Interviewer: What is the target, and where does the binder sit?

Designer: It is an integron gene cassette protein from Pseudomonadota. A 68-residue minibinder covers a site made of a strand edge and a hydrophobic patch, bordered by charged residues. All structures and binding changes here are computed predictions rather than measurements.

Interviewer: The target sequence is: MSYDLIVYLKRNVMPSPEAWRAAIVEAGFPVALDSEFDMDTFSGFLPCPVRGEISGFEYYASNVSSEDVEEMQLAPGTDFSVQFCIGSRPLELVSAIAASSVLAAMTGGSLDDPQTGESVLADSAIGWARHQLAQAEA

The starting binder, our first reference, is: RRRPYTRAEGIRDFFLRLMRRYAEAGELGEGDVADLLRKLERIADRDDAEARNEFRRELEEVRARARR

The two are predicted to dock like this:
Amino acid sequence: MSYDLIVYLKRNVMPSPEAWRAAIVEAGFPVALDSEFDMDTFSGFLPCPVRGEISGFEYYASNVSSEDVEEMQLAPGTDFSVQFCIGSRPLELVSAIAASSVLAAMTGGSLDDPQTGESVLADSAIGWARHQLAQAEA
Amino acid sequence: RRRPYTRAEGIRDFFLRLMRRYAEAGELGEGDVADLLRKLERIADRDDAEARNEFRRELEEVRARARR
């Protein structure tokens, strides 16, 4: 089955696809986010080459209710989420980990891994991602 | 309201947009675009990662030759 990552953030600081793509490169990931989609209306498989090899992940954006914020103990003001559904192909995990961690970092948001219950805050997200990808290579 | 893109649909659309950008920049000729489009149509609805990566490599090789 697929693997999921979820980034929680404030919608008003959600970056443009171009800003997000640029930030991924600046963080040192060899991942080229597709920048020709609408962050609010797009859903499904988003292509995201890794070192030039075709890759990607499923992208789903949703509103987050204040009830959910309270129940899940999310940061105050959180009202938006981006879910990354990751398939079985090896490079798809690479693209999703890079994209999700950078999104959390640049928005001041959080990154959740529902499979492990781990939650990573913005200032730790890129370090977490680098650790994850280094472990996969080892 | 659009349904979620499948992997095949997302990747096909990605290549079409890339070829359009290259053609608009003068980096692909009309004959090359036509040839590449026919090849893309043969793989477009298949979940075949090797075919897609080979198509991408060929697209970039054709582009590199056109730019010389």

What happens with the binder swaps R17->S + D47->N?

Designer: R17, in helix 1, forms salt bridges with target D34 and E36, while loop residue D47 pairs with target R89. The swaps are predicted to diminish binding sharply, leaving no reliable placement for the binder. Losing charge pairs on both sides of the site is the likely cause.

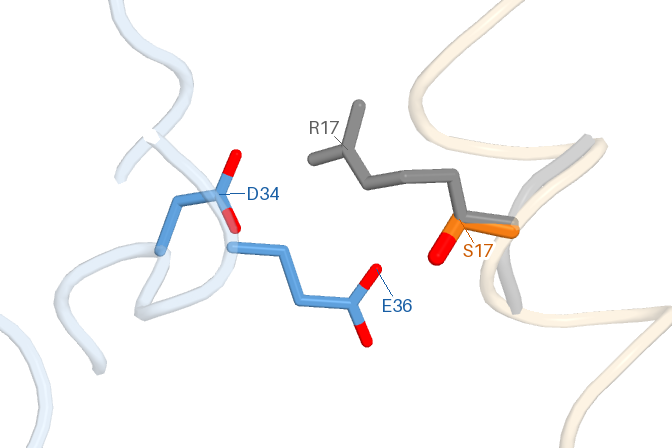
R17->S overlaid on the reference pose, with the old side chain gray, the new one orange, and target D34 and E36 blue. The close-ups each come from a single predicted structure, whose polar contacts are dashed; the discussion ignores those that don't recur across predictions.

Interviewer: And A49->F + N53->T, in helix 3?

Designer: A49 grazes target R89; N53 hydrogen-bonds to target E53 and the backbone of I54. The predicted effect is negative. Phenylalanine rests against R89, but threonine makes no lasting contact, so the lost hydrogen bonds probably outweigh the added packing.

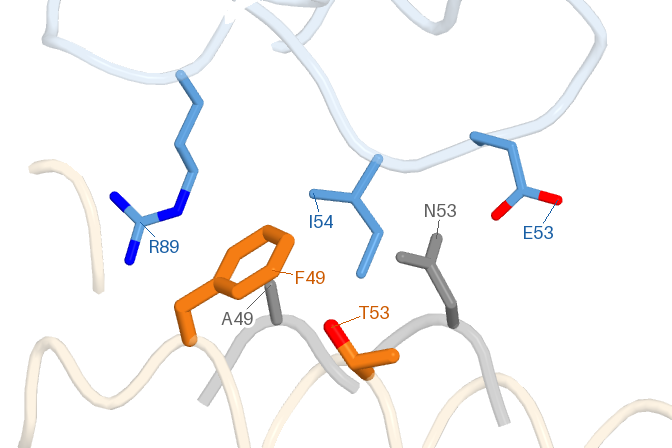
A49->F + N53->T near target E53, I54 and R89.

Interviewer: What about Y5->L + R7->K?

Designer: Loop residue Y5 touches target F42 and G44, and its backbone hydrogen-bonds to those of S43 and F45. R7, in helix 1, lies on target F45 and pairs with E92, close to the positive R89. The predicted effect is neutral, so the reference stays. Leucine keeps the backbone bonds and F42 contact, and lysine keeps F45 and E92, which apparently suffices.

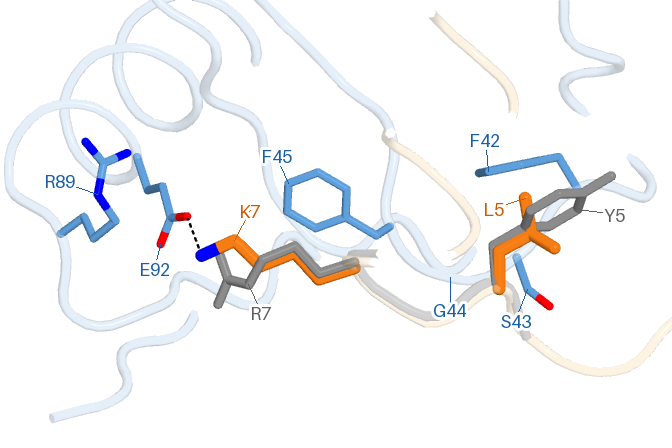
Y5->L + R7->K near target F42, S43, F45 and E92.

Interviewer: How does P4->Y + R7->I fare?

Designer: P4, in the opening loop, nestles against target S43 and Y60, and R7 holds F45 and E92. The predicted effect is strongly negative, with no dependable complex. Isoleucine cannot form a salt bridge and tyrosine may not fit the proline's niche; either could be responsible.

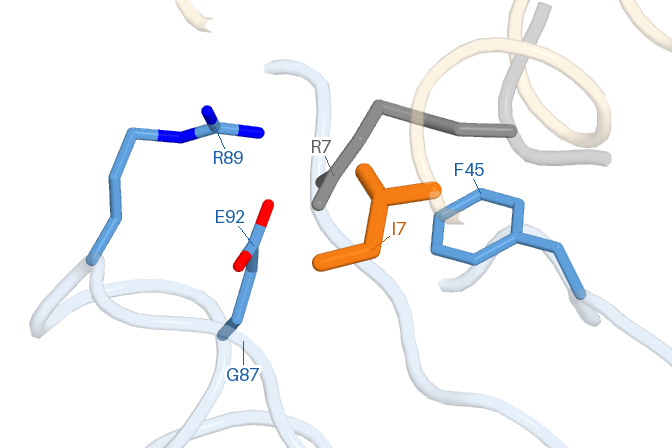
R7->I near target F45, R89 and E92.

Interviewer: What does N53->D do alone?

Designer: It replaces the amide bonded to target E53 and the I54 backbone, and is predicted to diminish binding. Aspartate pairs with target R89, while binder D47 loses that partner. It also brings negative charge near target E53, so repulsion and lost hydrogen bonds plausibly both contribute.

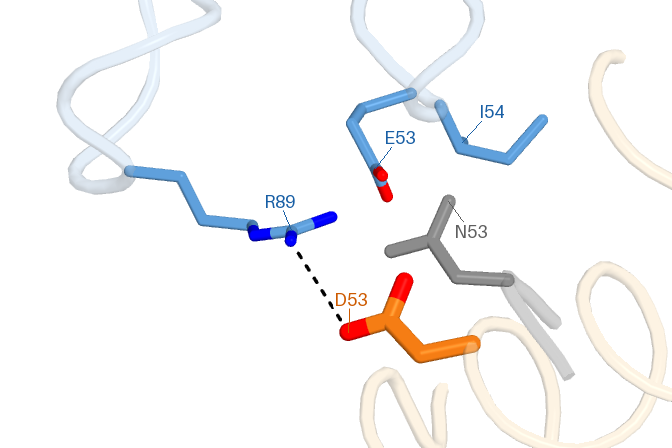
N53->D near target E53, I54 and R89.

Interviewer: And I11->Q + F14->Y, in helix 1?

Designer: Both cover the target's hydrophobic patch, I11 at F45 and I54, F14 at P47, P49 and I54. Predicted binding is about unchanged, and neither swap is kept. Glutamine retains F45 and bonds to the target's S55 backbone; tyrosine meets D34 and both prolines. Helix 1 lets go of I54 as helix 3 gains contacts there, which may compensate.

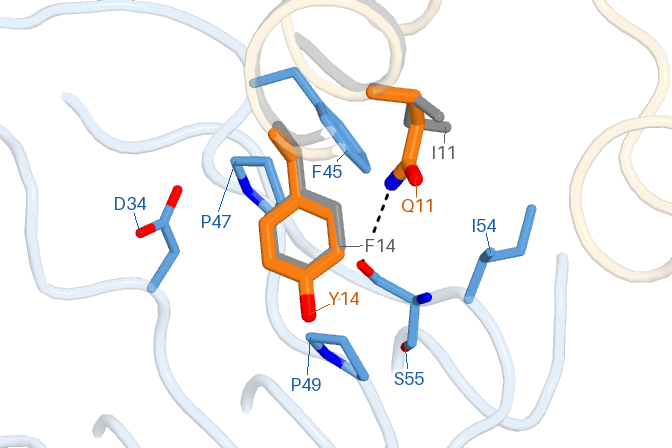
I11->Q + F14->Y near target D34, F45, P47, P49, I54 and S55.

Interviewer: What comes of Y5->H + R17->E?

Designer: Y5 lines the target's strand edge, and R17 pairs with its D34 and E36. This step is predicted to diminish binding greatly, and no clear docking emerges. Glutamate facing two acids probably causes repulsion, though histidine's share is unknown.

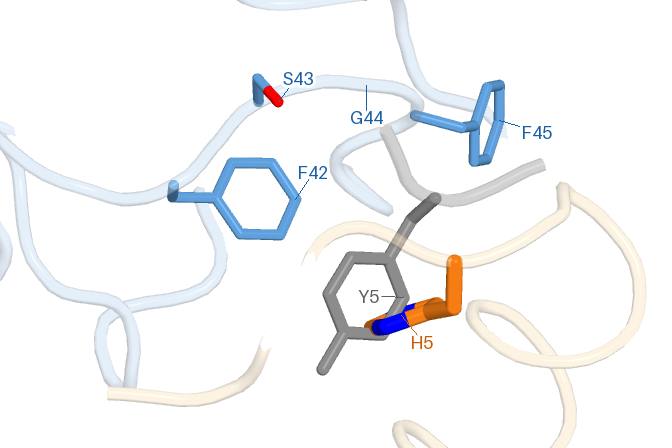
Y5->H overlaid on the reference pose, near target F42, S43, G44 and F45.

Interviewer: What about R56->F?

Designer: R56, in helix 3, touches target G52 and I54 and hydrogen-bonds to the G52 backbone. The swap is predicted to boost binding, making this the reference. The ring gives up the hydrogen bond but keeps both neighbors and reaches target P49. Covering more of the nonpolar patch seems the better trade.

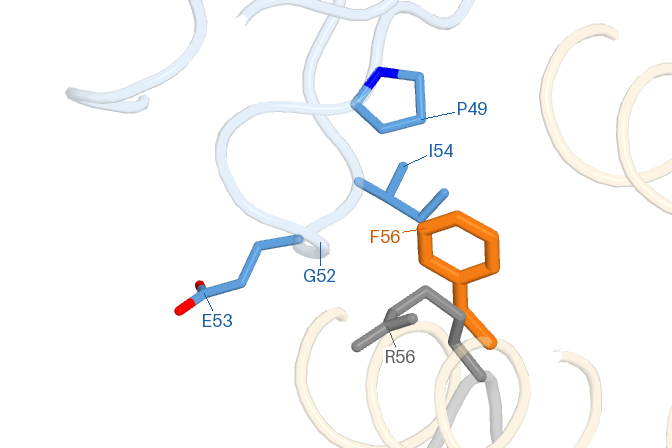
R56->F near target P49, G52, E53 and I54.

Interviewer: With F56 in place, how does F15->G + N53->E fare?

Designer: F15, in helix 1, leans on target I54, whose backbone bonds to binder N53. The predicted effect is strongly negative. Glycine loses the contact, and the new glutamate pairs with target R89 but sits near target E53. Binder D47 also loses its salt bridge, and F56 slips off P49. Lost packing, a looser helix and repulsion could all contribute.

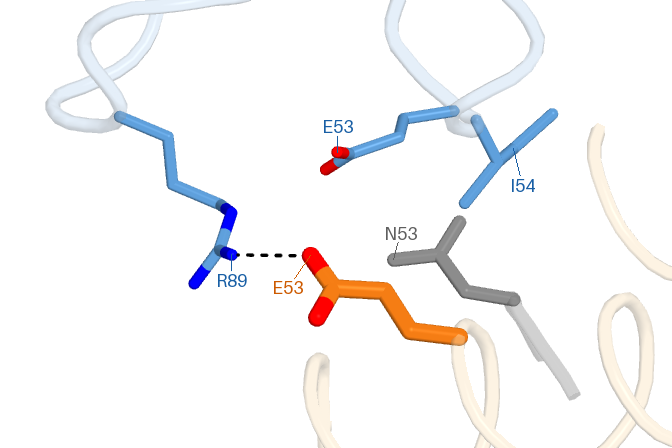
N53->E near target E53, I54 and R89.

Interviewer: And R7->H + I11->L?

Designer: R7 engages target F45 and E92, and I11 touches F45 and I54. Together the swaps are predicted to diminish binding. Leucine adds target P47, while histidine stays on F45 without pairing with E92. That missing salt bridge is the likelier cause, although this step doesn't isolate it.

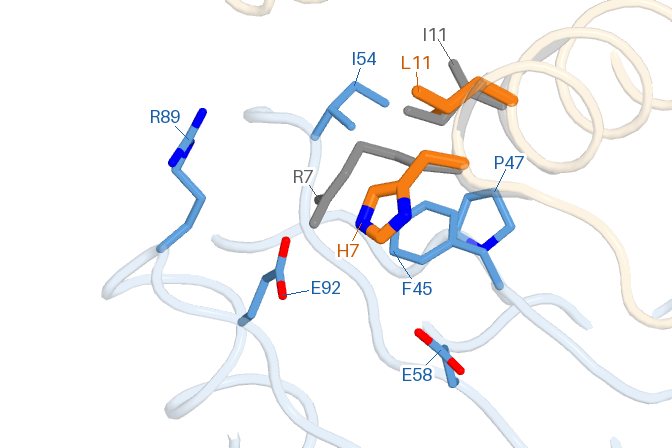
R7->H + I11->L near target F45, P47, I54 and E92.

Interviewer: What about I11->L + R52->F?

Designer: I11 again starts on target F45 and I54, while R52, in helix 3, sits near the like-charged target R89. The predicted effect is positive, and both swaps join the reference. Leucine adds P47, and phenylalanine settles on I54. Binder A49 now presses against R89, though D47 loses its bridge. Broader hydrophobic cover and less repulsion may explain the pair's gain.

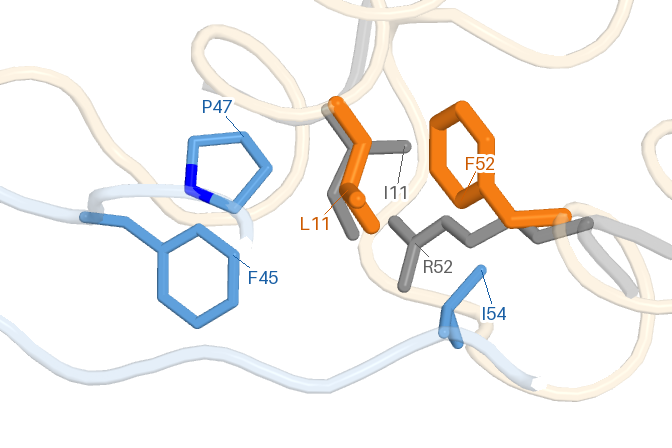
I11->L + R52->F near target F45, P47 and I54.

Interviewer: What happens with R3->D + R7->E?

Designer: Loop residue R3 only brushes target S43, whereas R7 pairs with E92. Reversing both charges is predicted to diminish binding severely. Aspartate finds no stable partner. Glutamate keeps target F45 and pairs with R89 but faces E92, suggesting that the new bridge cannot replace the old one.

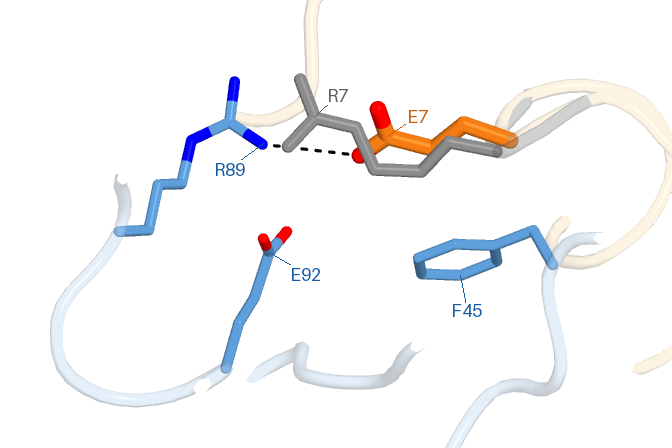
R7->E near target F45, R89 and E92.

Interviewer: And R7->K by itself?

Designer: Arginine contacts target F45 and E92, with R89 nearby. The predicted effect is neutral, so R7 stays. Lysine preserves both contacts, which suggests that a long, positive side chain matters more than arginine specifically.

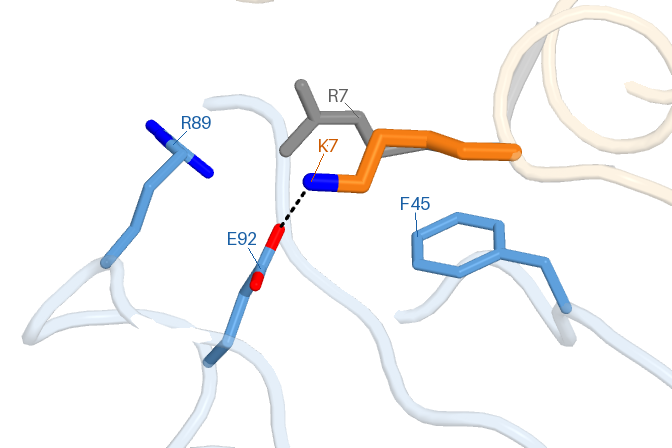
R7->K near target F45, R89 and E92.

Interviewer: What does Y5->P do?

Designer: Y5 touches target F42 and G44 and makes backbone bonds with S43 and F45. Here the predicted effect is strongly negative. Proline keeps F42 and the F45 bond but loses G44 and the S43 bond. Leucine also lost G44 without evident cost, so proline's missing backbone NH is the probable reason.

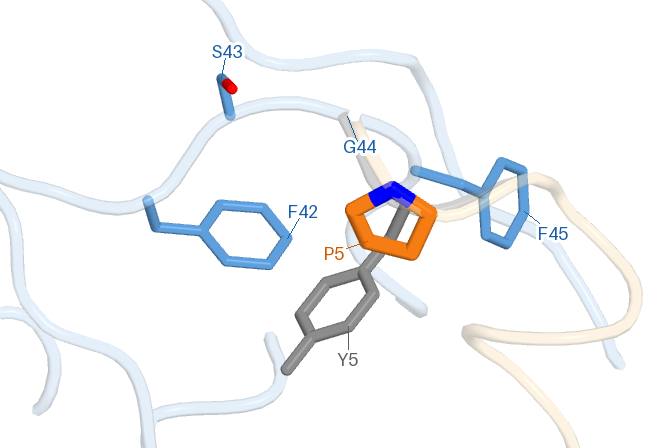
Y5->P near target F42, S43, G44 and F45.

Interviewer: How about R7->T + N53->W?

Designer: R7 holds target F45 and E92; N53 touches I54 and bonds to its backbone. The combination is predicted to diminish binding greatly, leaving the binder's position uncertain. Threonine lacks the charge, and tryptophan may be too bulky, but there are no trustworthy contacts to separate these explanations.

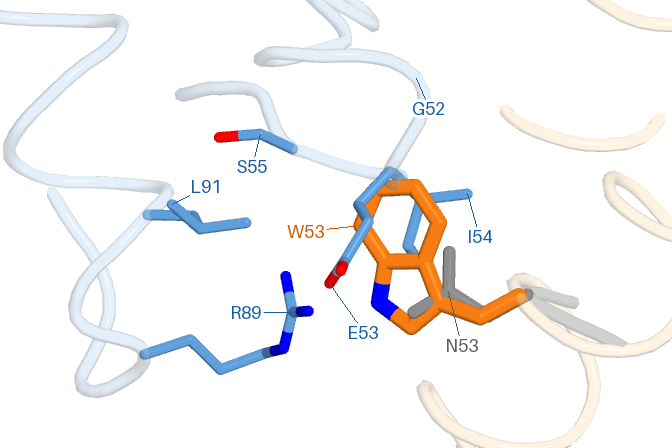
N53->W overlaid on the reference pose, near target E53, I54 and R89.

Interviewer: And T6->I?

Designer: T6, in the loop before helix 1, just skims target F45. The predicted effect is negative. Isoleucine reaches target G44 and E58, but binder P4 leaves Y60, and Y5 loses F42 and its S43 backbone bond. The new packing seems to pull the loop out of position.

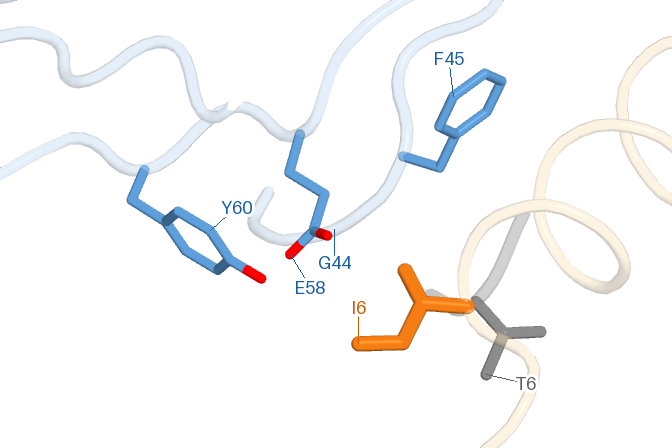
T6->I near target G44, F45, E58 and Y60.

Interviewer: What comes of Y5->L + F14->E?

Designer: Y5 follows the strand edge, and F14 now rests on target D34, P47 and P49. The predicted effect is heavily negative, with no convincing bound arrangement. Since leucine was tolerated earlier, suspicion falls on glutamate, which would put a charge against two prolines and an acid.

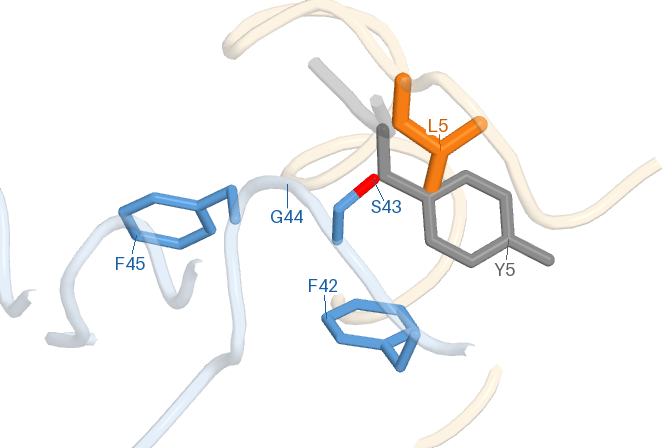
Y5->L near target F42, S43, G44 and F45.

Interviewer: What about R7->E + R21->I?

Designer: These helix 1 arginines pair with target E92 and E36, respectively. Replacing them is predicted to diminish binding sharply. Glutamate again bridges to target R89 while facing E92, and isoleucine makes no persistent contact. Losing both original charge pairs probably accounts for it.

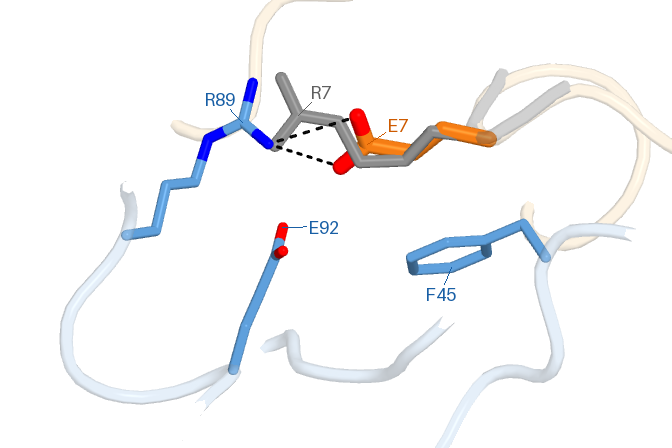
R7->E near target F45, R89 and E92.

Interviewer: And F14->M + V62->A?

Designer: F14 covers target D34, P47 and P49, while V62, in helix 3, has no regular target contact. This step is predicted to boost binding and becomes the reference. Methionine touches the same residues and alanine stays out of the interface, so the contacts don't explain the gain, and neither swap can take sole credit.

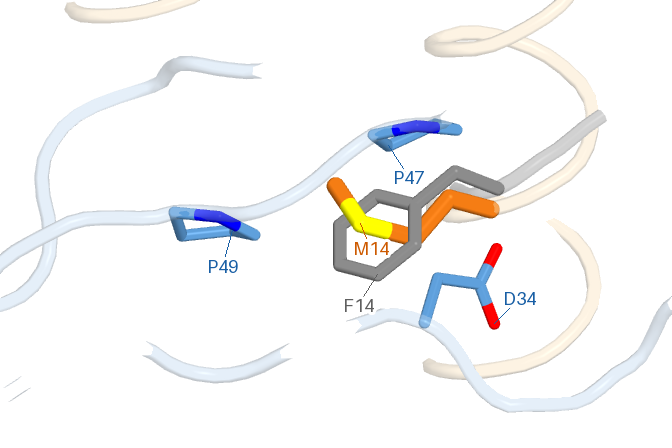
F14->M near target D34, P47 and P49.

Interviewer: Which design comes out best overall?

Designer: The one carrying I11->L + F14->M + R52->F + R56->F + V62->A. Its interface is modelled with confidence, and the swaps together are predicted to boost binding greatly over the start. Its sequence is: RRRPYTRAEGLRDMFLRLMRRYAEAGELGEGDVADLLRKLERIADRDDAEAFNEFFRELEEARARARR

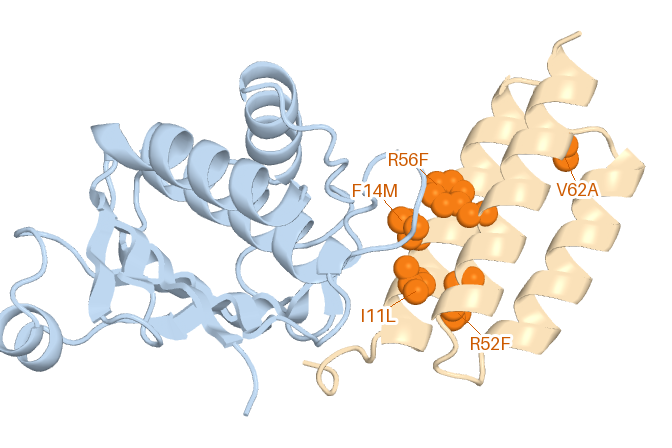
The final complex, with the target pale blue, the binder pale orange, and side chains that differ from the start as orange spheres.

Interviewer: So what does this target want from a binder?

Designer: The predictions favor broad nonpolar cover of target F45, P47, P49 and I54, supplied by binder L11, M14, F15, F52 and F56. Of these, only F56 has its benefit shown by a lone swap.

Around that patch, they favor arginine or lysine at binder position 7 for target E92, and arginine at 17 facing target D34 and E36. Binder R21 may help too, though its salt bridge is absent from the final model. Binder position 53 does best with asparagine, a small, neutral amide that bonds to the target's I54 backbone. The opening loop, with P4 and T6, should leave position 5 able to pair its backbone with target S43 and F45.

They disfavor proline at binder position 5, isoleucine at 6 and an acid at 53. On the evidence of paired swaps, they also argue against acids at 7, 14 and 17, and glycine at 15. A new contact seems a poor bargain when it costs the strand pairing, the I54 backbone bond or the E92 salt bridge.